Binder mutations at an aromatic patch of an archaeal UspA domain

A phenylalanine on a target helix sat at the centre of this site, among other aromatic residues and beside a loop rich in leucine and isoleucine. The target was a UspA domain-containing protein from a Nitrosopumilales archaeon, and the binder was a 66-residue minibinder. Every structure and effect described here was predicted, and none was measured.

Target sequence: MKPQSFFSRILVCVEDSACANKALIRACDLARRNNSKLFLIYVVYNPTSGSGLGIKLIDRGEFVKMFRDYGKKVLKKASTIATENGVKAIPVMKEGNVATEIIKFAKKERIDLIAIGSRGLSRLPRYILGSISNKIANYAPCQVLVVK

Starting binder: HNLSKKERKELLKRAKLKVLAEYMTYALILEAMAEHMTDGAEKRKAISLAKATKRQVKEEYKKVMQ

Predicted complex (target, then binder):
């Protein structure tokens, strides 16, 4: 008889924030208790091109490079936190729309729990980050743990 | 064509504003990220990029609203 394991594949949405760190630590706790596979995802913000609209904006490549470099650091820090909490996590970097890429990865990898902080970086308007977490909670193919 | 010239102009204006809002959001995110960076060249570059982007967004916004 095969044991029924809840939360066998856990996805943590990482960023460098207190809420995200709390979400990661909570997910590590669950992963240890359930012997779960733990994924860490960071989505590189990739702005829409304004060139077809006749808008002169700074090259998207500069933004993508800065966000990608930052994401590498965030994932490395998150991997260290996971190791300190007794879990070997799988780092994943995606590029695009944050909620869309997270939901797409969760479907493809058969994630059964997504852990996300309720707030992002402290200086961001809440409507931006609240919109992302709300979209994930509403459209994810699995349970969502929102950590305050 | 089902859209009037006025309706087409309004849709284009909305699309431009959406892109400008997106870039403003990314500039704010970059500033927040920079707060967590060690002092040095990379932090200064992030701050400089964010400031330049905010200024450019404000300039383009004025054009759209004229």

That phenylalanine, target F63, touched both binder helices. Each design added binder mutations to the best sequence so far, called the parent.

Y23F, in the first helix, left predicted affinity about unchanged. Tyrosine had packed on target P47, L57 and F63 and hydrogen-bonded to the T48 backbone. Phenylalanine lay against target I55, K56 and L57 instead, suggesting that the hydroxyl was dispensable. The parent was kept.

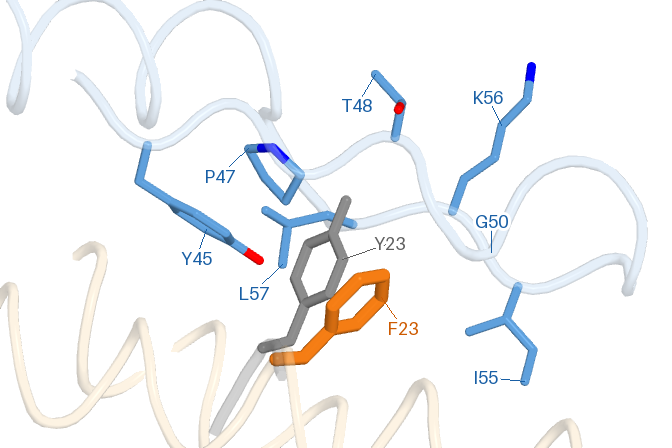
Y23F near target P47, T48 and L57, with the old side chain gray, the new one orange and target residues blue. Each close-up shows one of several predicted models, with close polar atoms joined by dashes; the discussion ignores those that don't recur across predictions.

E22D, Y26H and L49D together were predicted to destabilize the complex severely, and were dropped. No reliable binding geometry emerged. Binder E22 had hydrogen-bonded to target T48, while Y26 and second-helix L49 had both covered target F63. Making that cover polar may have been the main cost.

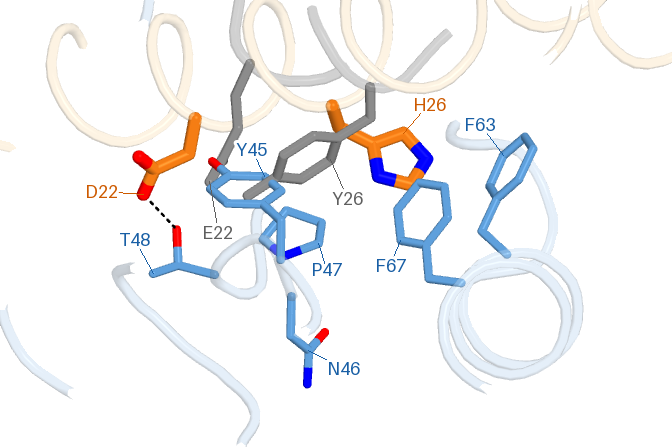
Y26H and E22D with target Y45, P47, T48, F63 and F67.

With L30R, E35I and T53I, the modelled interaction got much weaker, and the parent stayed. The binder could not be placed with confidence. The mutations put a charge where leucine had met target F63, M66 and F67, removed a salt bridge to target R123, and enlarged another neighbour of F63.

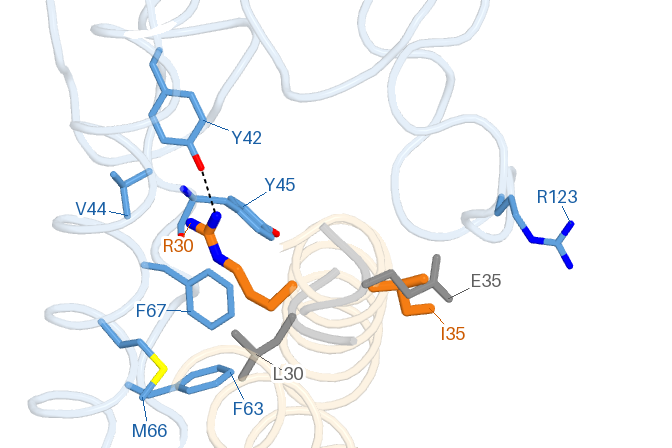
L30R and E35I with target F63, M66, F67 and R123.

Y26M, A32D and M33I gave a far better predicted binder, which became the parent. Methionine kept tyrosine's contacts with target Y45, P47, F63 and F67, exchanging N46 for R60. Aspartate moved from alanine's partner, target L121, to R123, and isoleucine stayed on target F67 and Y70. Flexible methionine may have fitted among the rings more easily, but no mutation was tested alone.

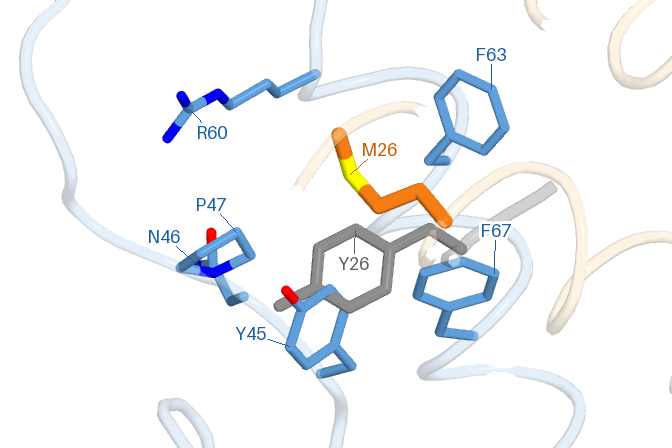
Y26M with target Y45, P47, R60, F63 and F67.

L28V, I33V and E35R were predicted to be harmless but no help, and were not kept. V28 held target L124 and traded P125 for I128, while V33 retained target F67 and Y70. R35 placed a like charge near target R123, which this parent's glutamate had only grazed.

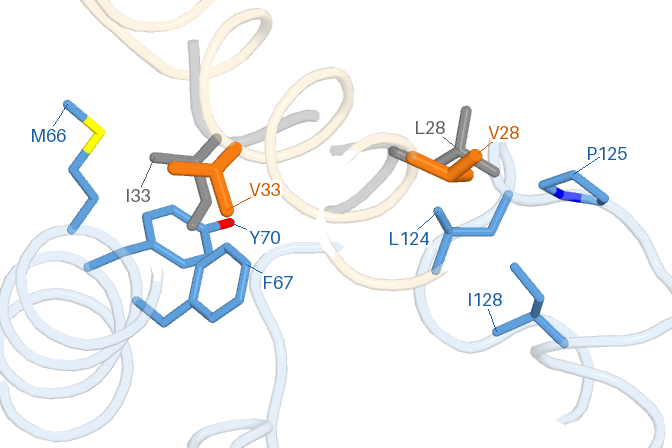
L28V and I33V with target F67, Y70, L124, P125 and I128.

L30A was predicted to stabilize the complex and was carried forward. Leucine had touched target F63, M66 and F67; alanine kept the first two, and binder A46 gained contact with M66. The smaller side chain probably let the binder settle more comfortably against the target helix.

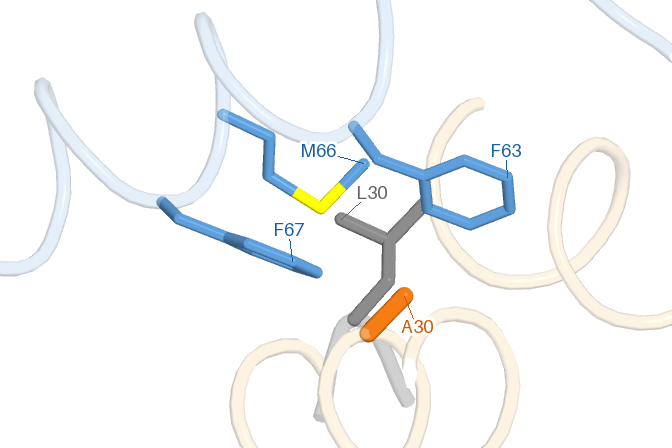
L30A with target F63, M66 and F67.

Predicted affinity decreased sharply with Y23P, A30S and I33L, so the parent remained. Proline lost tyrosine's contact with target R60 and its hydrogen bond to the I58 backbone, and may have distorted the binder helix. Serine lost target M66, whereas leucine kept target F67 and Y70.

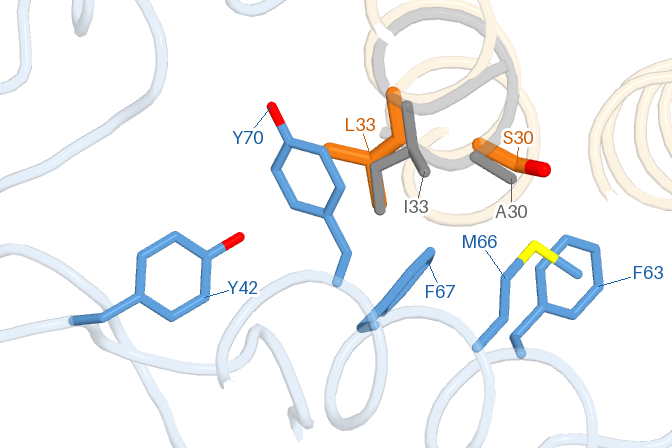
I33L and A30S with target F63, M66, F67 and Y70.

H36V made little predicted difference and was not adopted. Histidine had packed on target D16 and Y70 and hydrogen-bonded to the D16 backbone. Valine merely brushed Y70, so those contacts apparently contributed little.

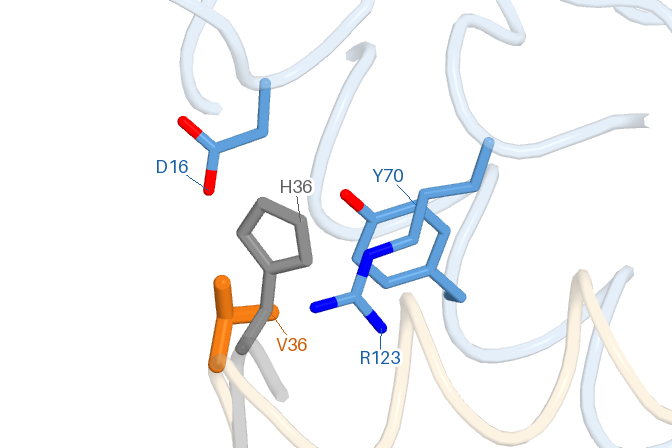
H36V with target D16, Y70 and R123.

A30F was predicted to be very harmful and was discarded. The ring added target F67 to alanine's contacts, but binder Y23 lost its bond to the target I58 backbone, and binder H36 stopped packing on target D16 and Y70. Bulk here probably pushed the helix out of position.

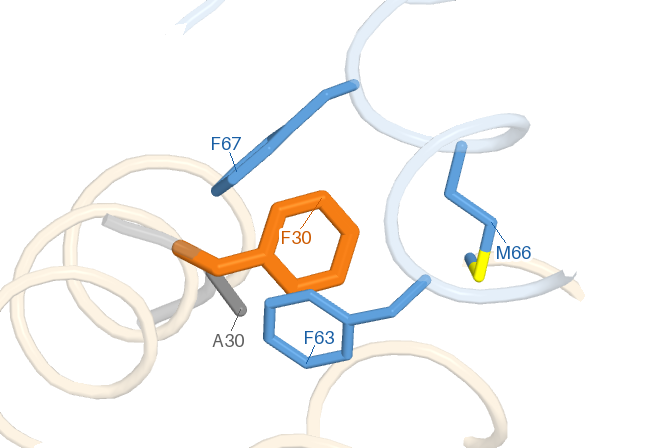
A30F with target F63, M66 and F67.

T25W, M26V and L49Y made a much poorer predicted binder, leaving the parent in place. Position 25 moved from target Y45 and L129 to P125 and I128, and position 26 exchanged target R60 for P47. Y49 kept target E62 but lost leucine's contacts with I58 and F63. The two larger rings may have been hard to accommodate.

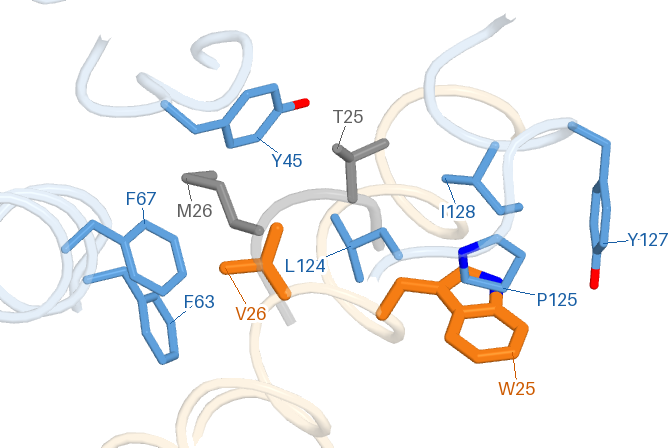
M26V and T25W with target Y45, F63, F67, P125 and I128.

The modelled interaction got weaker with E22A, I33Y and H36D, and they were set aside. Alanine lost the hydrogen bond to target S49. Tyrosine kept target F67 and Y70 and added a bond to Y42. Aspartate bonded to target Y70 and formed a salt bridge with R123, but lay close to the like-charged D16, which may have offset those gains.

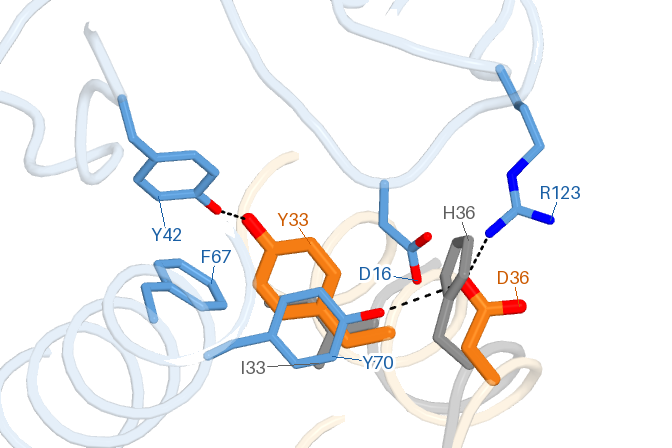
H36D and I33Y with target D16, Y42, F67, Y70 and R123.

A30E was predicted to destabilize the complex greatly and was rejected. No dependable pose was found. Alanine had rested on target F63 and M66, where glutamate would presumably have been both crowded and stripped of water.

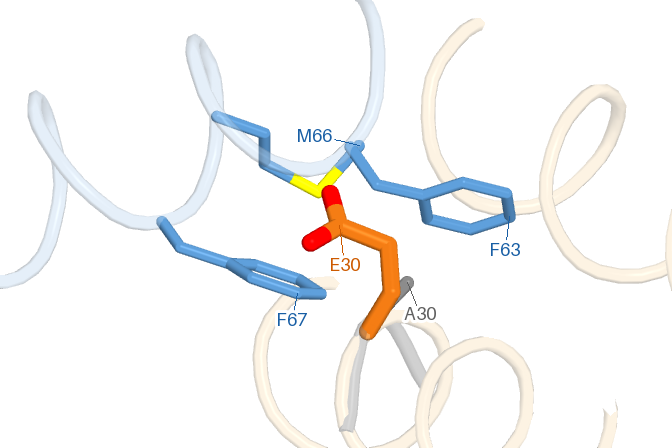
A30E laid onto the parent's pose, with target F63, M66 and F67.

For M26Q, E42L and Q56M, predicted affinity decreased steeply, and the parent was retained. Glutamine kept all of methionine's neighbours but brought a polar amide among the target's rings, a plausible cost. Position 42 had no steady contact before or after. M56 packed on target L57 and I58, giving up the bond to the I58 backbone.

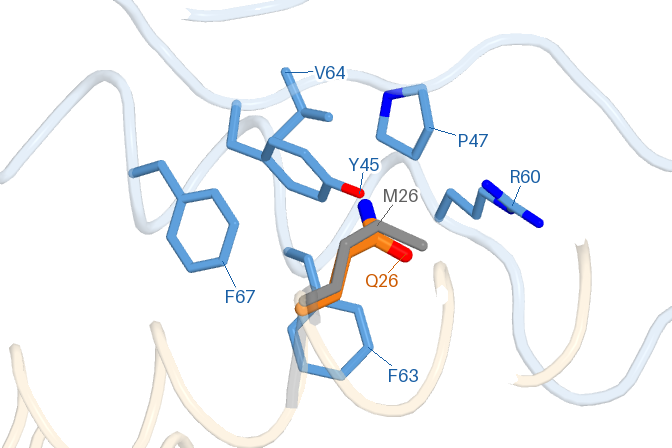
M26Q with target Y45, P47, R60, F63 and F67.

D32A, H36K and Q56I were predicted to be helpful and formed the new parent. The restored alanine left target R123 for L121, so aspartate was evidently not essential. Lysine kept histidine's contacts and also reached target L121, and its charge probably suited the nearby D16. Isoleucine replaced a backbone hydrogen bond with packing on target L57 and I58. Their separate contributions remained unknown.

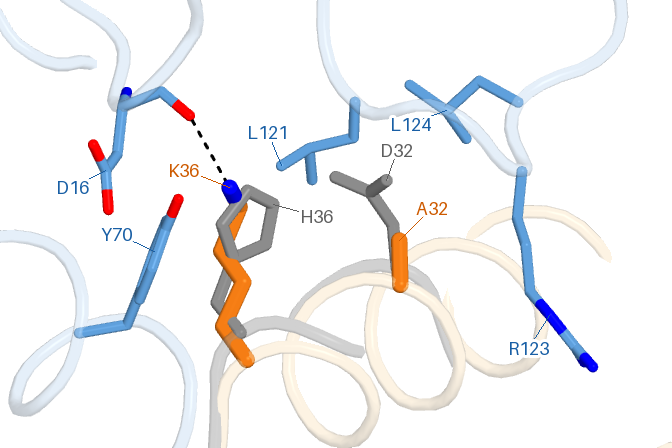
H36K and D32A with target D16, Y70, L121 and R123.

V19K, Y23F and E31I gave an about equally good predicted binder, and the parent stood. Lysine moved from target S49 to G50 and L53, near the like-charged R60. F23 lost a hydrogen bond to R60 but packed on it and on target I55 and I58. I31 gave up a salt bridge to target R123, with no evident net cost.

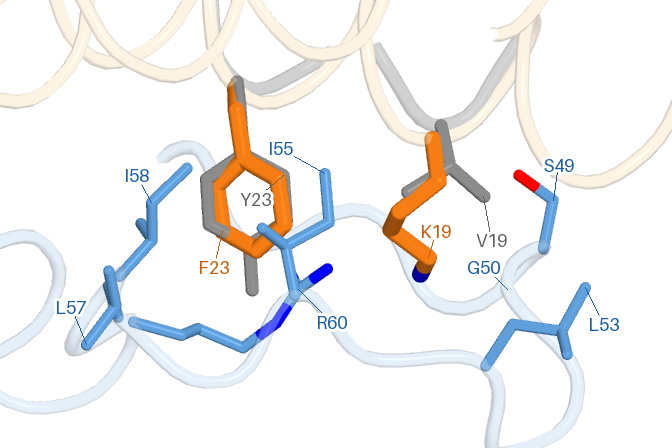
V19K and Y23F with target S49, G50, L53, I55, I58 and R60.

Y23V was predicted to be harmless, without improving on the parent. Valine touched only target I58, abandoning L57 and R60, which suggested that this position did not need a ring.

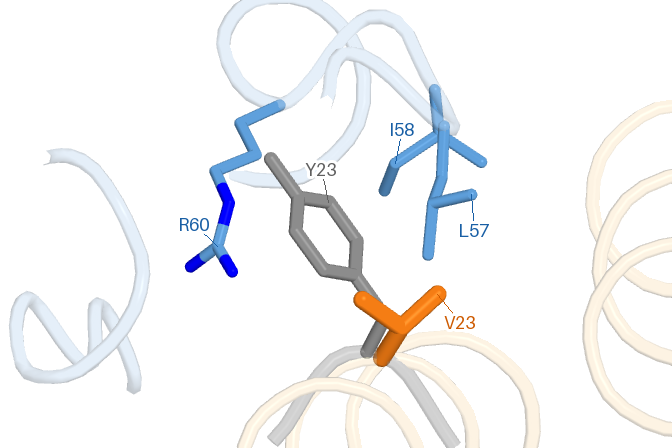
Y23V with target L57, I58 and R60.

The best design carried Y26M, L30A, M33I, H36K and Q56I. It was a far better predicted binder than the start, with a confidently modelled interface.

Final binder: HNLSKKERKELLKRAKLKVLAEYMTMALIAEAIAEKMTDGAEKRKAISLAKATKRIVKEEYKKVMQ

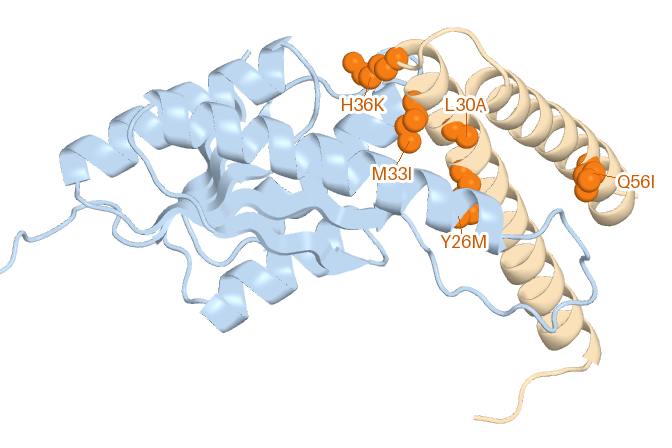
The final complex, with the target pale blue, the binder pale orange and side chains that differ from the start as orange spheres.

Overall, the predictions favored a close, nonpolar fit over target Y45, F63, M66, F67 and Y70. The clearest requirement was a small nonpolar side chain at binder position 30: alanine improved on leucine, while phenylalanine and glutamate were strongly disfavored. Around it, the favored face had methionine at 26, isoleucine or valine at 33, and leucine at 49, along with the unvaried I29, although those preferences came from grouped mutations.

At the edges, the best model placed binder K36 by target D16, A32 on target L121, and I56 on target L57 and I58. Binder position 23 accepted tyrosine, phenylalanine or valine, and salt bridges to target R123 appeared optional. The predictions argued against bulk or charge at 30 and, less directly, against polar residues at 26 and 49, proline in the first helix, and an acid beside target D16.